The site on this target, an alpha-L-fucosidase C-terminal domain-containing protein from the PVC group, poses a mixed chemical problem. A loop with exposed backbone and three consecutive acidic residues lies beside hydrophobic side chains on a strand. A binder has to cover the nonpolar surface while replacing the water it strips from the polar groups.

Target sequence: MGGRPIRSLVNENLAPYCQEDIRFTVKEGNLYAFVLARPTKDIVIKTLATGGLYEDEIARVSMLGSDERIEWNRSAAGLAIKLPQTLPGQRVVGFEIPAQ

Starting antibody Fv: VH: DVQLQESGPSLVKPSQTLSLTCSVTGDSITRGFWSWIRKFPGNRLEYMGYVDYQGGTYYNPSLKSRISITRDTSKNQYYLDLNSVTTEDTATYYCANRGRGYWGQGTLVTVSA VL: DIVLTQSPATLSVTPGNSVSLSCRASQSVFIGVHWYQQKSHESPRLLIKYATSLESGIPSRFSGSGSGTDFTLSINSVETEDFGMYFCQQNGNLPKTFGGGTKLEIK

Predicted structure:
Amino acid sequence: MGGRPIRSLVNENLAPYCQEDIRFTVKEGNLYAFVLARPTKDIVIKTLATGGLYEDEIARVSMLGSDERIEWNRSAAGLAIKLPQTLPGQRVVGFEIPAQ
Amino acid sequence: DVQLQESGPSLVKPSQTLSLTCSVTGDSITRGFWSWIRKFPGNRLEYMGYVDYQGGTYYNPSLKSRISITRDTSKNQYYLDLNSVTTEDTATYYCANRGRGYWGQGTLVTVSA
Amino acid sequence: DIVLTQSPATLSVTPGNSVSLSCRASQSVFIGVHWYQQKSHESPRLLIKYATSLESGIPSRFSGSGSGTDFTLSINSVETEDFGMYFCQQNGNLPKTFGGGTKLEIK
């Protein structure tokens, strides 16, 4: 999903996610990106690169369950998100990217 | 209140360059994604490419060696150049901003000797 | 390239009835497809973004559903102004591609 196929879950113990495993949803025009493993370094969402698949402007990025201001930059390499100081939850981290 | 209007020649000879202009009113091309799409006879659509708000471009690989999409922000216009055309490039050409759902009226370009 | 197969190619309907138009992708696509309407002698109009998000100004009788490879545009109580061509478009992989279209016509 984040530029790579999701690992198979045929054997539920063989395919752990890593922070490059991203799932997307859209609700009311807003894009949600879910990092499927707790990130330990800056996050790069390759599918949201400029010159690529996502053709909407990105003006704001916020983390679900947090008021922390998110530092981000969008380039040809992807949407880069500096590792947040405090991550909510244990494994999955969600980001909201509002419609423009 | 956003409007896109294609302009350029309706007839181009084979091996020449097809050059089209999209004039945009009601919005600034420094925001969003500004595309060229063409519709062949028989209703087949092809996404040709775009120029984005940062001046970055995407080109369909099938056209990569022949296509150029540029812009002039002072005129609020963006452009299509398609080199070395053949009769297979005969189509209705649309400019579009897909993020906001706006399309131009389309302009038929015929490539014929 | 991701191939989008739209079915049926032509769909005849009496106004007031409901219809569903299918768009199937040859592989999973990034957050779904966009749906466009093109009436005779008009420019295409965006109806649905990202499989399910109804565009502003589009009547609520239009809705989109589906995920992965199977997507549906539904029109509840078709009105006479709804007749025309419908296209899906994907952004799941480059190059961006369109389906072949479904013609919605009066029965």

All structures and outcomes here are computed predictions, untested by experiment. Binder residues carry H: or L: for the heavy or light chain, target residues have no prefix, and numbering is sequential along each chain.

At the start, Glu55 forms salt bridges with H:Arg98 and L:Lys96 and a hydrogen bond with H:Tyr47, while H:Phe33 rests against Glu55 and Asp56. Between them, L:Phe30 and L:Ile31 cover Phe24 and Val26. Each trial modifies the working design, the best found so far.

## Trial 1: CDR-H1 and CDR-H3

With H:G32F/H:R98D, the binder is predicted to bind far less readily. Before the change, the backbone of H:Gly32 hydrogen-bonds to Glu57 and H:Arg98 pairs with Glu55. The variant cannot be placed reliably on the target, and this trial alone cannot separate the two substitutions.

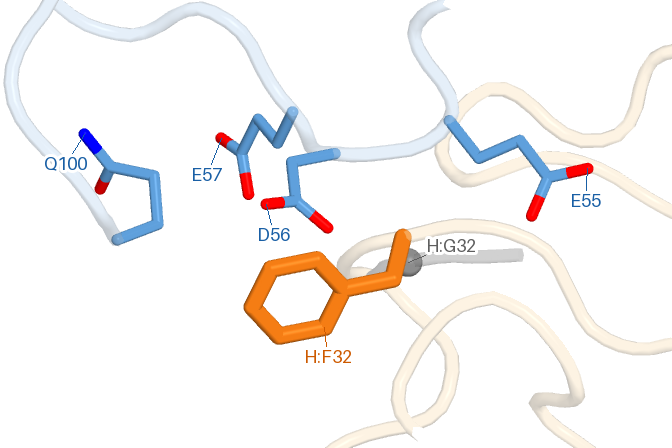
H:G32F near target Glu55, Asp56, Glu57 and Gln100, with the old side chain gray, the new one orange and target residues blue. These views use one predicted model apiece and draw its polar contacts as dashes; the text follows the consensus of the predictions, so the two can differ.

## Trial 2: Charge reversal

With H:R98D alone, predicted binding falls sharply, and again no dependable complex emerges. A carboxylate replaces a positive partner of Glu55, probably turning attraction into repulsion.

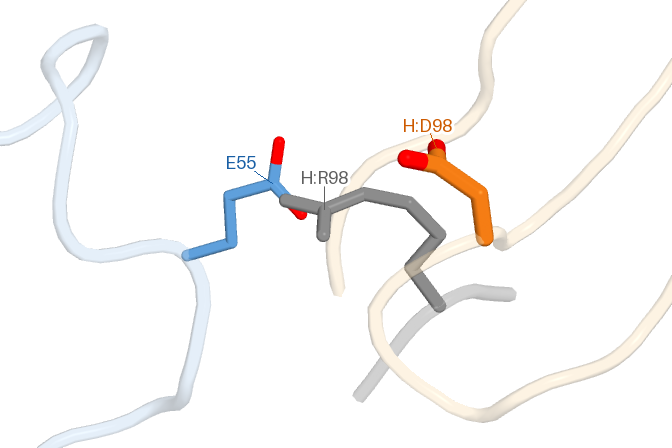
H:R98D beside target Glu55.

## Trial 3: CDR-H3 and CDR-L2

Compared with the working design, H:R98D/L:T52S is computed to be far worse. L:Thr52 only grazes Val26, and neither new residue can be located with confidence. Reversing the charge beside Glu55 is enough to account for the loss.

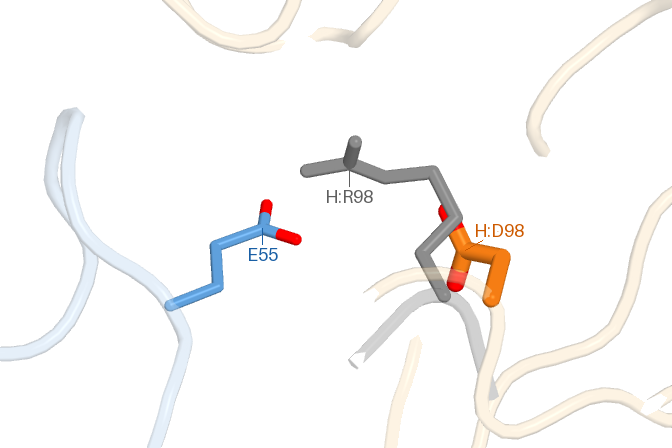
H:R98D and target Glu55.

## Trial 4: CDR-H1 and CDR-L2

With H:G32F/L:T52S, modelled binding is weaker than for the working design. H:Arg98 is retained, yet the binding mode is uncertain. A ring in place of glycine may disturb the backbone bond to Glu57, although the serine could also contribute.

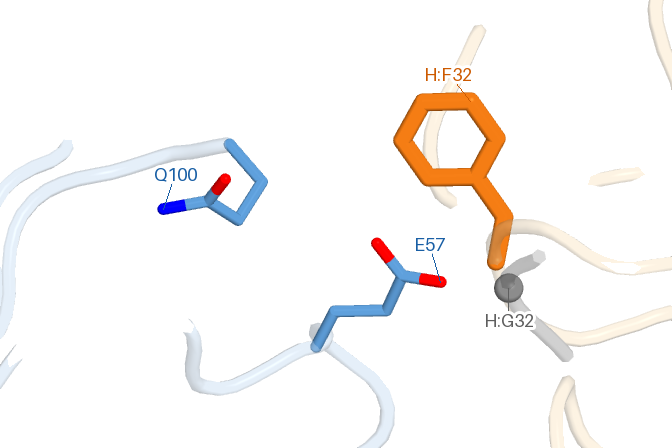
H:G32F near target Glu57 and Gln100.

## Trial 5: Serine to aspartate

H:S35D is expected to leave the binder less able to bind. The serine sits at the edge of contact with Glu55, and the variant has no trustworthy placement. As in trial 2, an acid near Glu55 is the likely difficulty.

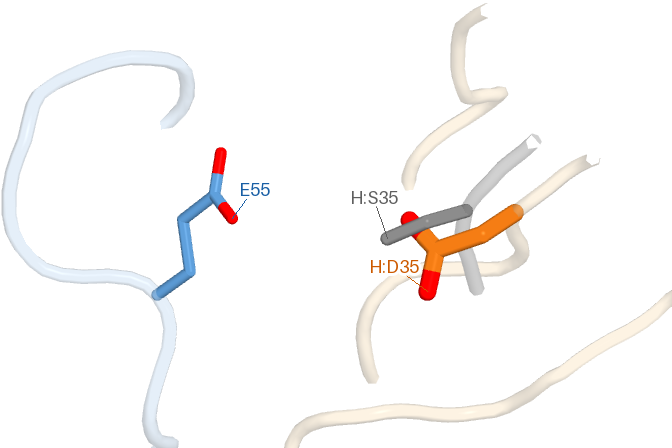
H:S35D beside target Glu55.

## Trial 6: Glycine to tyrosine

In the H:G32Y variant, predicted recognition is poorer. Without a reliable complex, the fate of the bond to Glu57 is unknown. Together with trial 4, this suggests that an aromatic ring fits poorly here in the starting surroundings.

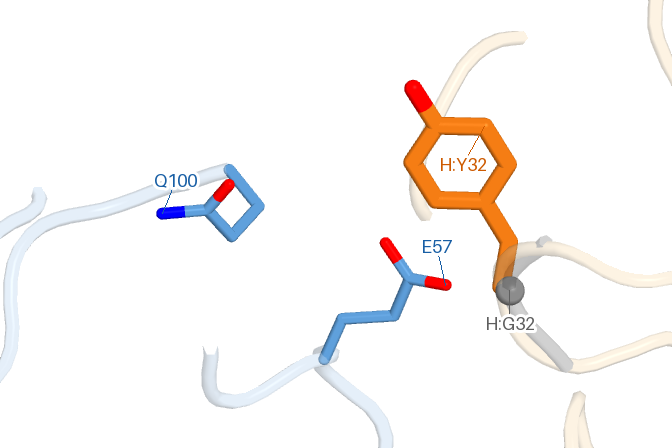
H:G32Y near target Glu57 and Gln100.

## Trial 7: CDR-H1 and CDR-H2

With H:G32F/H:Y50N, the binder is predicted to bind more readily. H:Phe32 keeps the backbone bond to Glu57 and lies against Gln100. H:Asn50 gives up the tyrosine's packing and its bonds to the Gly51 and Gly52 backbone, and hydrogen-bonds to Glu55 instead. Elsewhere, H:Arg31 gains a salt bridge with Glu57, H:Tyr53 bonds to the Ile58 backbone, and L:Ile31 reaches Tyr54.

The smaller amide may let the loops settle so that the phenylalanine fits, but neither substitution is tested alone. Both enter the working design.

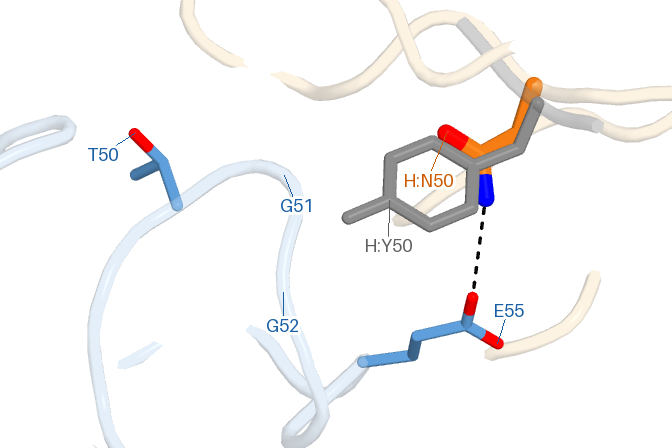
H:Y50N among target Thr50, Gly51, Gly52 and Glu55.

## Trial 8: A ring in CDR-L3

With L:G92Y in place, predicted binding falls. Like the glycine, the tyrosine only brushes Leu53. Although H:Phe32 and L:Lys96 gain packing, L:Phe30 leaves Phe24 and Thr47, and L:Ile31 leaves Tyr54. The added bulk seems to shift CDR-L1 on the hydrophobic patch.

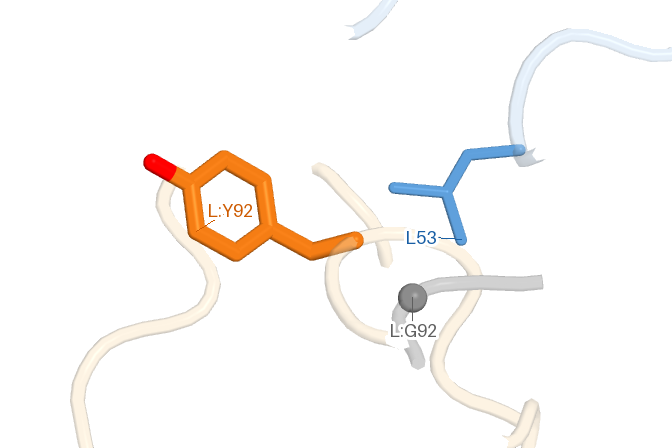
L:G92Y beside target Leu53.

## Trial 9: CDR-H3 and CDR-L1

Against the working design, H:R98N/L:V29A is computed to be better. H:Asn98 loses the salt bridge and scarcely reaches Glu55, while neither L:Val29 nor L:Ala29 makes steady contact. H:Arg31 and H:Phe32 now press against Glu57, and H:Arg100 bonds to the backbone of target Gln100. The H:Tyr53 bond to Ile58, the L:Ile31 contact with Tyr54 and the L:Lys49 salt bridge with Asp56 are lost.

A neutral amide may be tolerated where aspartate is not because it does not repel Glu55, which still has L:Lys96. The credit cannot be divided, and both substitutions are carried forward.

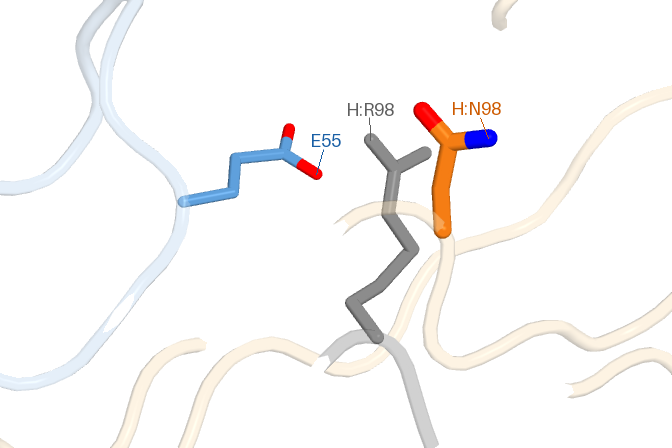
H:R98N beside target Glu55.

## Trial 10: Glycine to serine

With H:G101S, modelled binding is weaker than for the working design. Neither residue holds a target contact. L:Lys49 and L:Tyr50 gain polar interactions with Asp56, while H:Arg31 stops packing against Glu57. These shifts do not clearly explain the result.

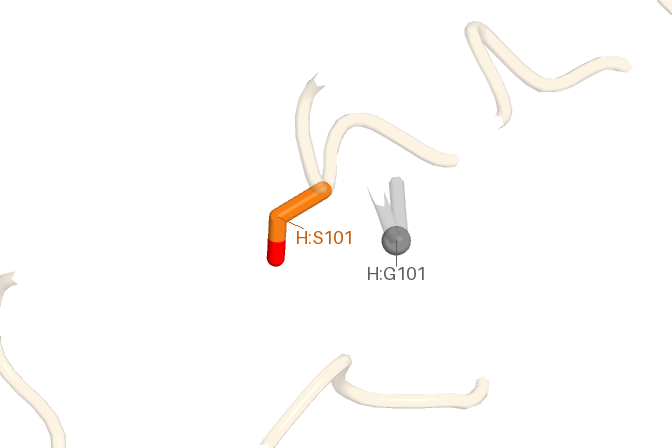
H:G101S, with no target residue close enough to draw.

## Trial 11: Tyrosine to glutamate

H:Y58E is expected to leave the binder less able to bind. The glutamate contacts Gly51 more than the tyrosine does, and the light chain gains contacts with Tyr54 and Asp56. However, L:Lys96 loses its packing and backbone bond with Leu53, and H:Arg31 its packing against Glu57. Those losses, or extra negative charge near an acidic loop, may outweigh the gains.

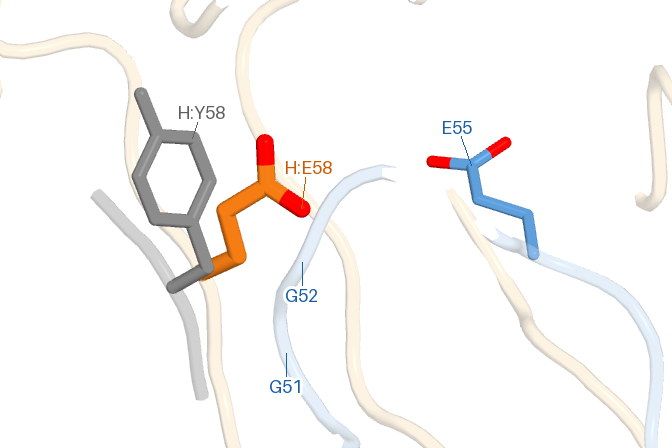
H:Y58E near target Gly51, Gly52 and Glu55.

## Trial 12: Acid to amide

In the H:D52N variant, predicted recognition is better. The aspartate only skims Thr50 and Gly51, whereas the asparagine hydrogen-bonds to the Thr50 backbone. H:Phe33 and H:Gln54 also engage Thr50, and H:Tyr53 regains its bond to Ile58. The amide probably helps by supplying a donor and removing a negative charge at almost unchanged size. It joins the working design.

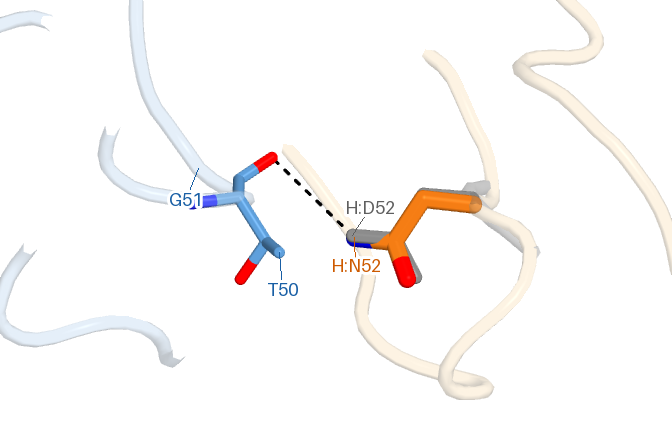
H:D52N beside target Thr50 and Gly51.

## Trial 13: Two valines

With H:N52V/L:G92V, the binder is predicted to bind far less readily, and its position on the target becomes uncertain. A valine side chain cannot hydrogen-bond to Thr50, and replacing the glycine near Leu53 may crowd the light chain, as suspected in trial 8. Either or both could be responsible.

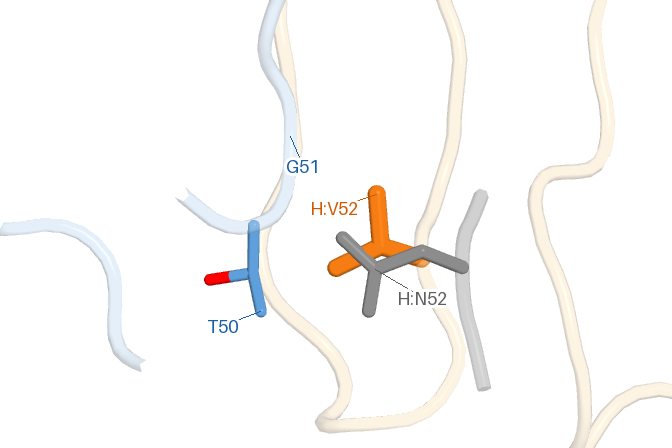
H:N52V beside target Thr50 and Gly51.

## Trial 14: Two aromatic positions

With H:F33L/L:Y50F in place, predicted binding falls steeply. H:Phe33 spans Thr50, Glu55 and Asp56, whereas the leucine meets Gly51 and Glu55. Its neighbour H:Phe32 loses the Glu57 backbone bond and the Gln100 contact. L:Phe50 keeps Val26 and adds Tyr54, so the leucine is the likelier cause, though it is not isolated. New contacts elsewhere, including a bond from the H:Gly99 backbone to Glu55, do not compensate.

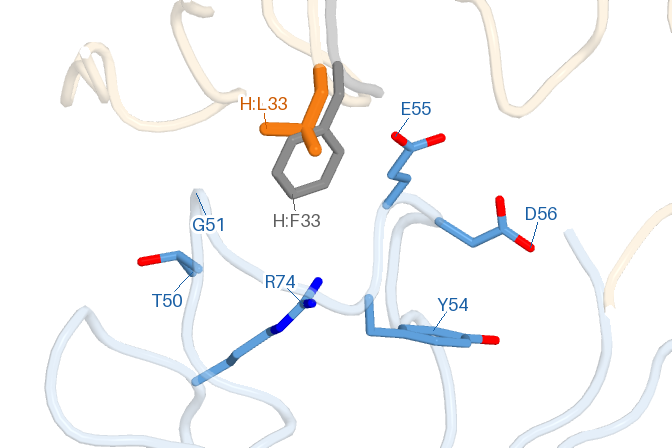
H:F33L among target Thr50, Gly51, Tyr54, Glu55, Asp56 and Arg74.

## Trial 15: Moving a charge

Relative to the working design, H:T30K/H:R31S is computed to be far worse. H:Ser31 hardly reaches Glu57, giving up the arginine's salt bridge and packing. H:Lys30 makes no steady contact where the threonine grazes Glu57, and H:Tyr53 loses its bond to Ile58. Net charge is unchanged, which suggests that the position of the charge matters.

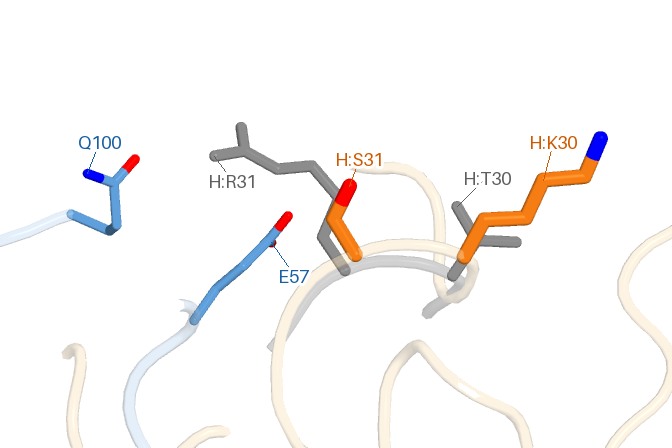
H:T30K/H:R31S near target Glu57 and Gln100.

## Trial 16: CDR-H3 and CDR-L3

With H:R100P/L:N91L, modelled binding is much weaker than for the working design. The proline loses the bond to the Gln100 backbone and merely brushes Asp56, while L:Leu91 stays as marginal to Leu53 as the asparagine. Despite gains at Tyr54, Asp56 and Arg74, H:Phe32 loses its Glu57 bond and Gln100 contact, and H:Arg31 its packing. Proline may reshape CDR-H3 and unsettle CDR-H1, but the leucine cannot be excluded.

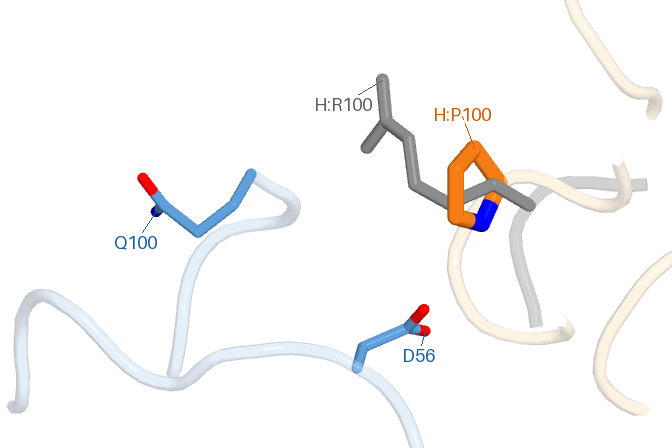
H:R100P near target Asp56 and Gln100.

## What the target favors

The best design overall comes from trial 12. It carries H:G32F/H:Y50N/H:D52N/H:R98N/L:V29A and is predicted to be far better than the start, with moderate confidence in its interface.

Final sequence: VH: DVQLQESGPSLVKPSQTLSLTCSVTGDSITRFFWSWIRKFPGNRLEYMGNVNYQGGTYYNPSLKSRISITRDTSKNQYYLDLNSVTTEDTATYYCANNGRGYWGQGTLVTVSA VL: DIVLTQSPATLSVTPGNSVSLSCRASQSAFIGVHWYQQKSHESPRLLIKYATSLESGIPSRFSGSGSGTDFTLSINSVETEDFGMYFCQQNGNLPKTFGGGTKLEIK

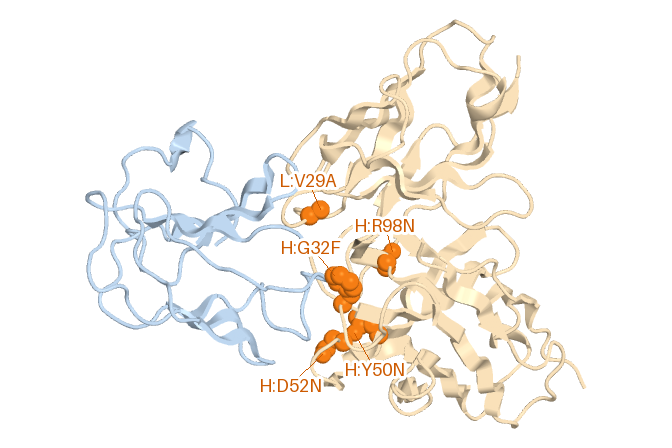
The final complex, with the target pale blue, the binder pale orange and side chains that differ from the start as orange spheres.

The predictions favor well-placed positive charges and hydrogen-bond donors around the acidic loop: H:Arg31 at Glu57, L:Lys96 with H:Tyr47 and H:Asn50 at Glu55, and the amides H:Asn52 and H:Gln54 at Thr50. H:Arg100 reaches the Gln100 backbone. Aromatic packing comes from H:Phe33, H:Tyr53 and H:Phe32, the last favored only alongside H:Asn50. Hydrophobic L:Phe30, L:Ile31, L:Tyr50 and L:Leu94 together cover Phe24, Val26 and Leu53, though their roles rest on modelled contacts rather than individual substitutions.

The predictions disfavor acids at heavy positions 35, 52, 58 and 98, and side chains in place of L:Gly92 or H:Gly101. They also argue against gaining contacts elsewhere at the cost of CDR-H1's hold on Glu57.